Designing a minibinder against a PKD domain-containing protein

Our target is a PKD domain-containing protein from unclassified Acidobacteriota, and the sequence may cover just one domain of it. The site is a set of β-strands and an adjoining loop.

Target sequence: MVPTPTWTPTPTPTPTRTATPSILTASFAVSSAAPYVGGAVQFTDTSAGVPRSWQWTFGDGASSTDRNPTHAYALRGAYTVTLRVGNATTTSQAIRTITVGARARRHLRRR

Starting binder, 75 residues: SSIMTKTFEGETFTLEREGNRVYVYDENGKEVFYFEIINTPDGQMTISMEVKDPKYYDRAEDLFQLISRVLYLNQ

Co-folded model of the target and the binder:
């Protein structure tokens, strides 16, 4: 039981972590954060570091292992999208919300 | 900084948070994981973990998810 709530300052200002900032930092871009139902969204890996694997979850039960997948949502709503990237010693996950609106349908208003 | 303890799958860890950095210790006080948390202005949140003790390599993904959930909920 070496560590206590009131421990001494760390011995170094984290030089190992600073020296390897590419430990893997998950990041992604989306073509739209407010797509319509049925509209394809491009998800693009922008992670820092050298990922060896990609695991996407789109918040609607779907998933992908593609690096840069496309996905369309069948129902309006707010969805939590995750990208998890990994290599031998590091795992990183980025999380973002996409809000899917009802599909703009019709220009059929003048009836 | 803040300190909490959490038990996952029968094993207790001590989590010490200093800003965007979290140090994770086993029951013997050995640092076993290191986490960073990044929030960007566009609302993206990134959690990264380095495994500090090789005995956890086989369980790294499971523990990453369990600990990340704690960190996410205690933002």

The binder's fifth strand pairs, backbone to backbone, with the target's T89 to I95, while its helix lies near target R84 and Q93. Every structure and every effect on binding here is computed, not measured. We compare each variant with the reference, the best design so far.

1. E36D is predicted to reduce affinity. Binder E36, in the fourth strand, has no steady target contact, and the shorter aspartate only grazes target T20. The helix gains packing on target R84, so the contacts leave the loss unexplained. We keep the starting design.

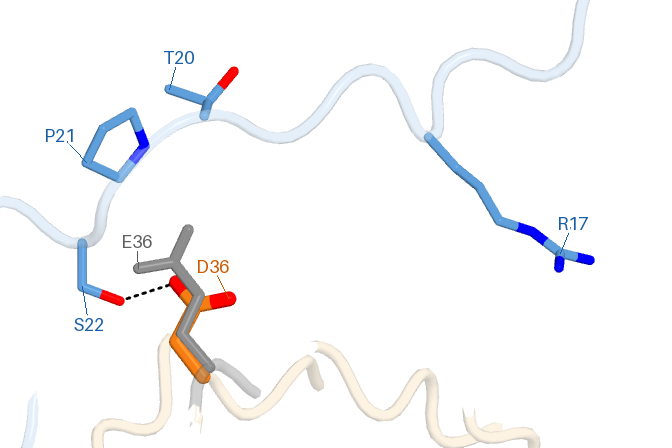
E36D near target R17, T20 and S22, with the old side chain gray, the new one orange and target residues blue. The close-ups each come from a single predicted structure, whose polar contacts are dashed; only those that persist from model to model count as bonds in the text.

2. Under E16D/Y34F, predicted binding is about the same. Binder position 16, in the second strand, makes no steady contact either way. Removing the hydroxyl at 34 leaves a greasier ring that packs on target I23, without evident benefit. The reference stands.

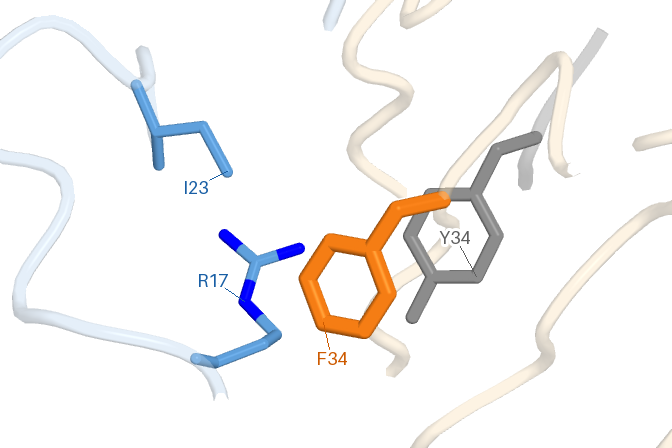
Y34F with target R17 and I23.

3. According to the model, T46S/F64Y increases binding. In the pairing strand, serine gives up threonine's packing on target T25 and A26, keeps the hydrogen bond to A26's backbone and adds one to S92. On the helix, tyrosine packs less widely than phenylalanine but hydrogen-bonds to the backbone of target Q93. These polar contacts may suit a hydroxyl-rich site, though we cannot divide the credit. This becomes the reference.

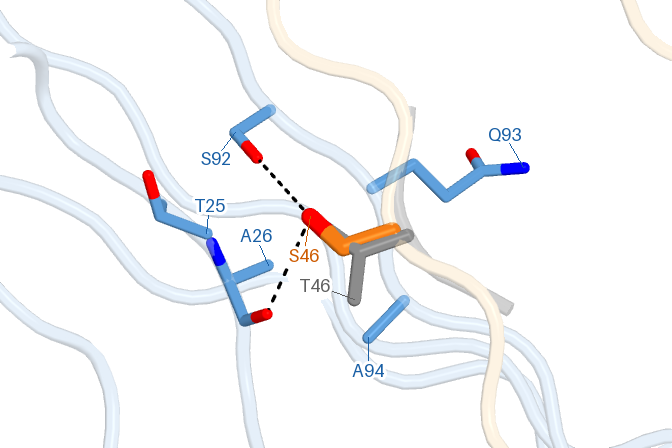
T46S among target T25, A26 and S92.

4. Q44G/E50V, modelled with the target, appears a far weaker binder, with no reliable placement. In the reference, binder Q44 hydrogen-bonds to target S27 and F28's backbone, while E50 rests on target I23. Glycine removes a side chain and may loosen the strand, but either substitution could be responsible. We keep neither.

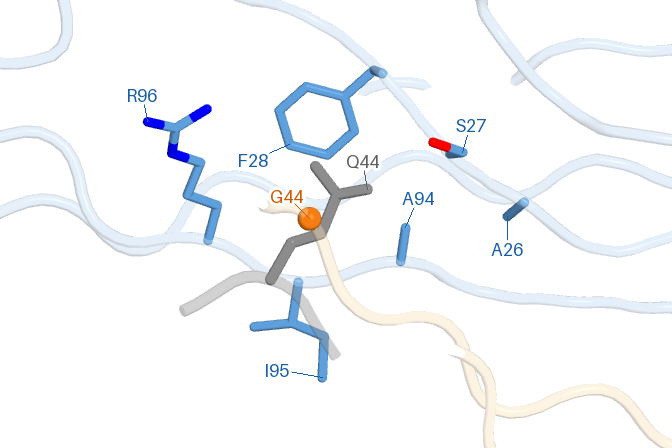
Q44G laid onto the earlier pose, near target S27, F28 and A94.

5. The predicted outcome of I47V/M49A is a large loss of binding, and the complex is too uncertain to interpret. Binder I47 and M49 pair with the backbones of target Q93 and T91, and M49 also packs on T91. Smaller side chains may leave this strand poorly supported. The reference holds.

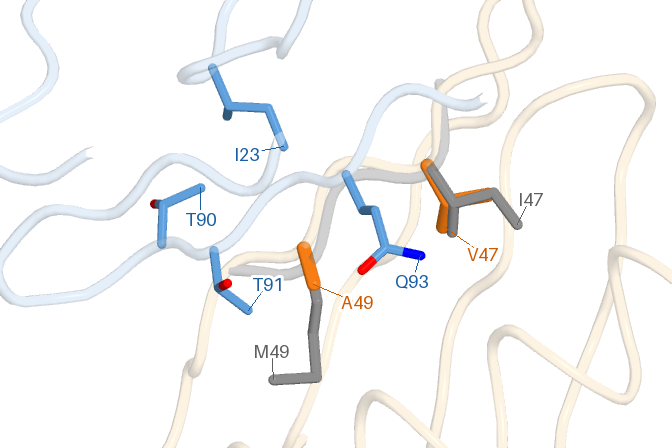
I47V/M49A laid onto the earlier pose, near target T91 and Q93.

6. E36M/E61M may well bind far less tightly, the prediction suggests, and it finds no convincing pose. In the current reference, binder E36 forms a salt bridge with target R17, and the helix's E61 forms one with target R84. Uncharged methionines can replace neither, a plausible cause. We discard both.

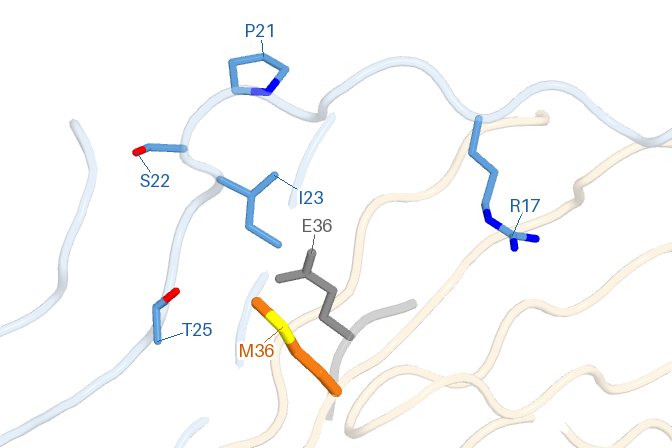
E36M near target R17, S22 and I23.

7. E50V alone is predicted to reduce affinity sharply. Valine packs on target T90 where glutamate lay on I23, and binder S46 loses its hydrogen bond to target S92. Valine generally favors strands, so the trouble may be its fit here. This could also suffice to explain variant 4. E50 stays.

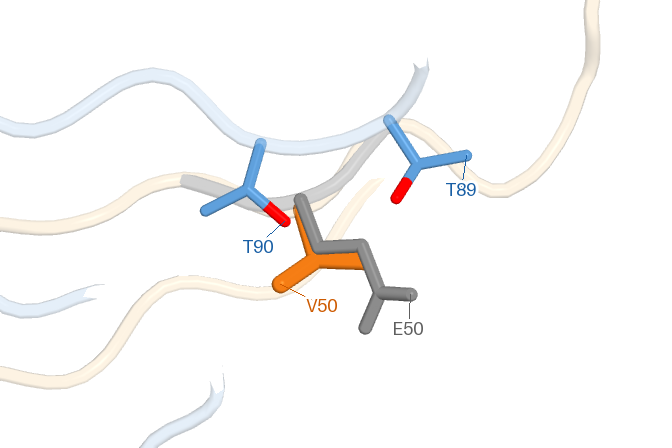
E50V near target T89 and T90, with the old binder laid onto the new pose.

8. Under E50V/Y64I, predicted binding is far worse, with no dependable pose. Isoleucine lacks both the ring that binder Y64 lays on target T91 and Q93 and its hydrogen-bonding hydroxyl. But E50V is already costly alone, so we learn little about position 64. Neither is kept.

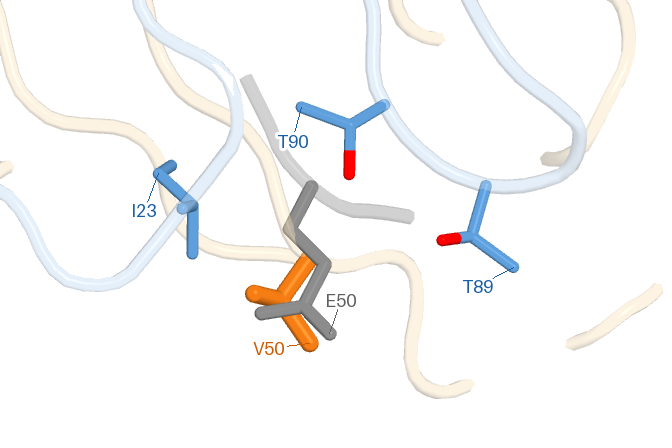
E50V laid onto the earlier pose, near target I23, T89 and T90.

9. According to the model, I47V greatly decreases binding, leaving the binder's placement uncertain. Binder I47 meets target Q93 through backbone hydrogen bonds, which valine could also make, so the contacts offer no explanation. Perhaps the extra carbon braces the strand. I47V could by itself account for variant 5, and I47 stays.

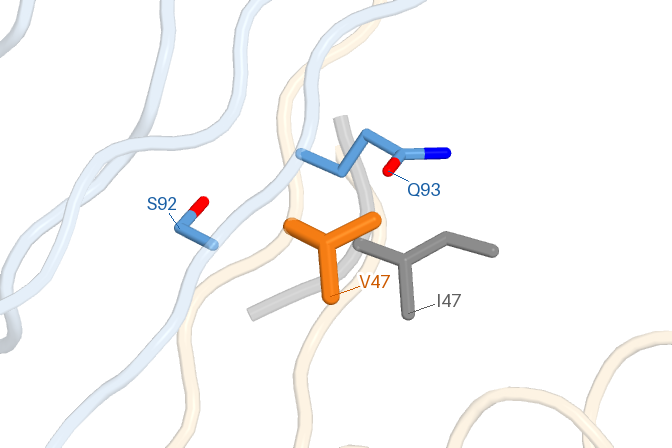
I47V laid onto the earlier pose, beside target S92 and Q93.

10. M45I/Q65D, modelled in the complex, appears a stronger binder, in a shifted pose. Binder position 45 keeps its backbone pairing with target I95, now with a strand-favoring, β-branched residue. On the helix, Q65 only brushed target R84 and Q93, whereas D65 forms a salt bridge with R84, and binder Y64 now packs on that arginine too. Charge pairing is a plausible reason, though neither substitution is tested alone. We adopt both as the new reference.

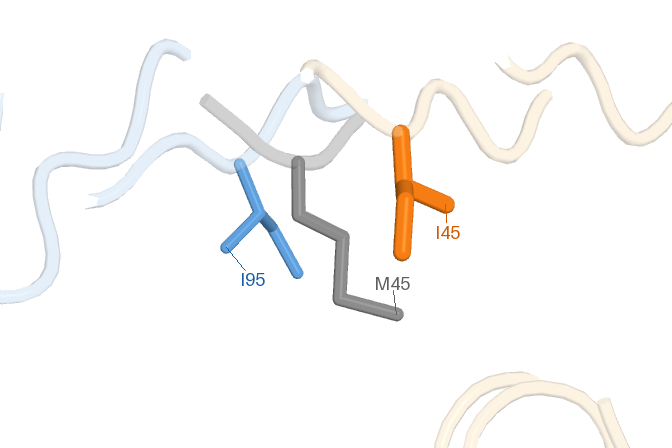
M45I beside target I95.

11. The predicted outcome of M49Q is a large loss of binding. Backbone pairing with target T91 survives, but binder E36 and Q44 lose hydrogen bonds to target S22 and S27. New salt bridges to target R17 do not compensate. A polar amide may seat the strand less well than hydrophobic methionine, which we retain.

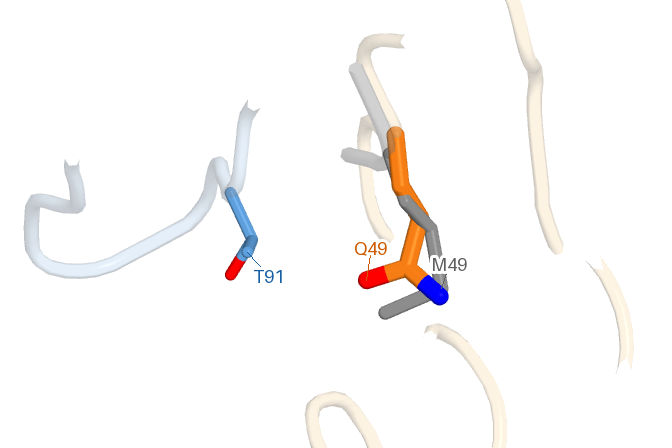
M49Q beside target T91.

12. E36F/I38T may well bind far less tightly, by prediction, and its pose shifts. In the binder's fourth strand, phenylalanine still packs on target I23 but cannot keep glutamate's hydrogen bond to S22. Position 38 only skims target T25 either way. The lost bond may matter, as may lost hydrophobic bulk at 38. The reference is unchanged.

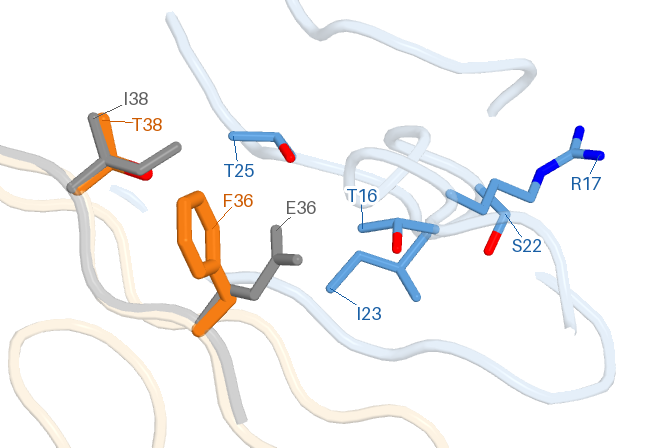
E36F/I38T near target S22, I23 and T25.

13. I45T/E50S is predicted to reduce affinity. Binder T45 still pairs with target I95, and S50 still touches target I23. However, the pose shifts, and binder E36 loses its hydrogen bond to target S22. As in variant 11, new contacts with target R17 bring no rescue. We cannot separate the substitutions and keep neither.

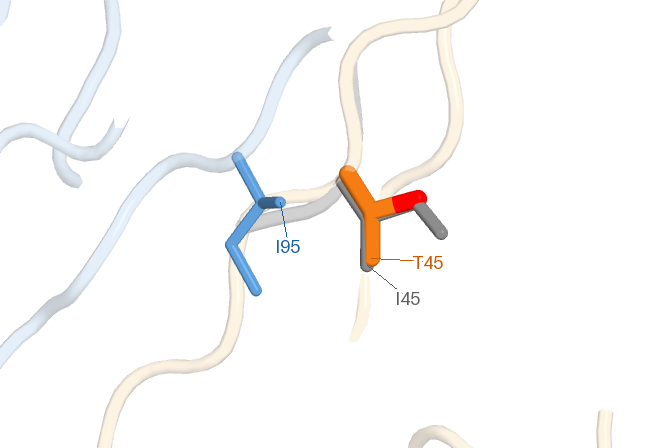
I45T beside target I95.

14. Under S46H/E61N, predicted binding is far worse. Histidine keeps the bond to target A26's backbone and packs on T25 and S27, but loses the bond to S92. Neutral asparagine gives up the salt bridge with target R84, and packing on target I23 and R96 also thins. Crowding, lost charge or both may be responsible. The reference stays.

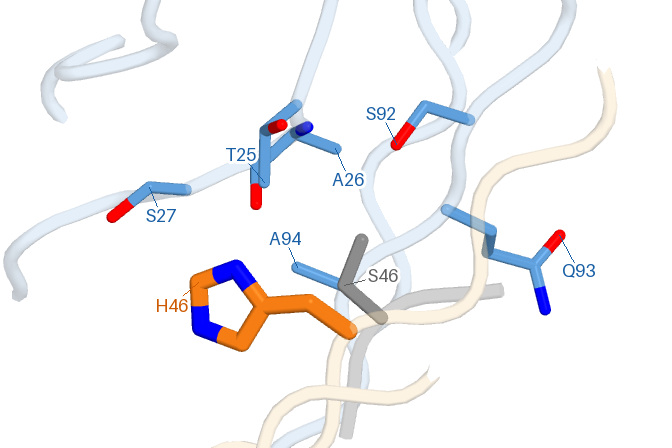
S46H among target T25, A26, S27 and S92.

15. According to the model, T40F increases binding. Binder T40, in the fourth strand, has no steady target contact, whereas the larger phenylalanine reaches target S27. Binder Q44 loses its hydrogen bond to S27 but gains packing on target R96. The ring probably helps by covering more surface at the site's margin. This is our new reference.

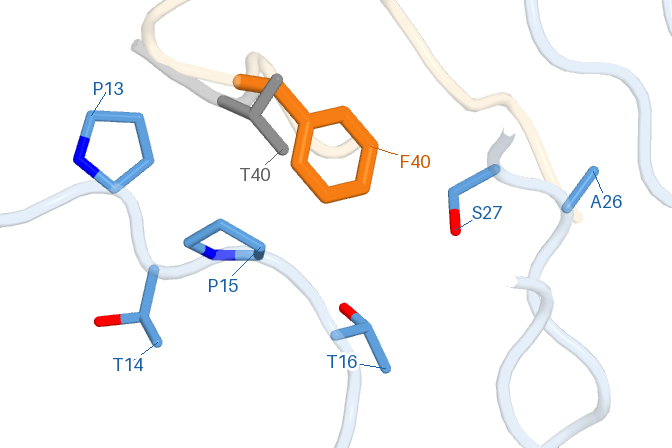
T40F near target A26 and S27.

16. M49Y/Y64H, modelled with the target, appears a far weaker binder and has no trustworthy pose. Binder M49 pairs with target T91, while Y64 packs on target R84, T91 and Q93 and hydrogen-bonds to Q93's backbone. A rigid ring at 49 may crowd this region, and the shorter histidine may not reach as tyrosine does. We keep neither.

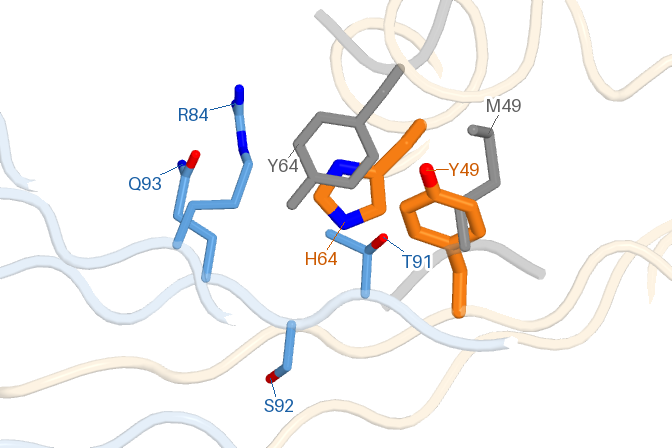
M49Y/Y64H near target R84, T91 and Q93.

The best design is variant 15, carrying T40F/M45I/T46S/F64Y/Q65D. It is predicted to bind far better than the start, with a confidently modelled interface.

Final sequence: SSIMTKTFEGETFTLEREGNRVYVYDENGKEVFYFEIINFPDGQISISMEVKDPKYYDRAEDLYDLISRVLYLNQ

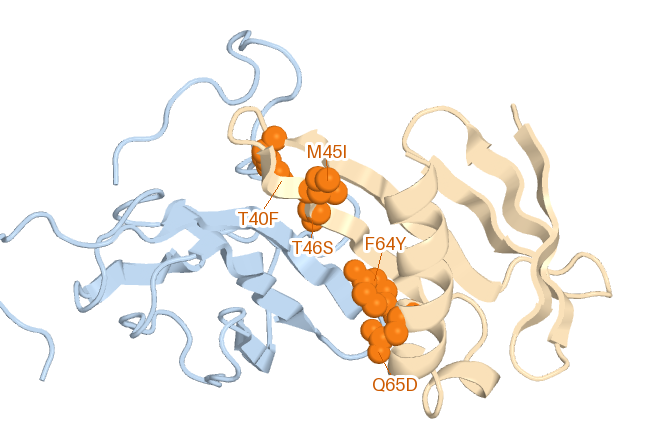
The final complex, with the target pale blue, the binder pale orange and side chains that differ from the start as orange spheres.

So what does this target want? The predictions favor a binder strand whose positions 45, 47, 49 and 51 pair with target I95, Q93, T91 and T89. Side chains matter even where the contact is through the backbone: single substitutions support keeping I47 and M49, and likewise the neighboring E50 against target I23. Along this strand, the favored design has isoleucine at 45, small hydrogen-bonding serines at 46 and 48, and Q44 reaching target F28.

Around the strand, the predictions favor acids facing arginines, with binder E61 and D65 at target R84 and binder D42 at target R96. They also favor binder Y64 over target T91 and Q93, F40 on target S27, and E36 near target S22. Of these, only positions 36 and 40 are tested alone.

They disfavor valine at binder positions 47 or 50, glutamine at 49 and aspartate at 36. Paired substitutions also caution against bulk at 46 and against removing the charge at 36 or 61. Finally, extra contacts with target R17 are no sign of better predicted binding.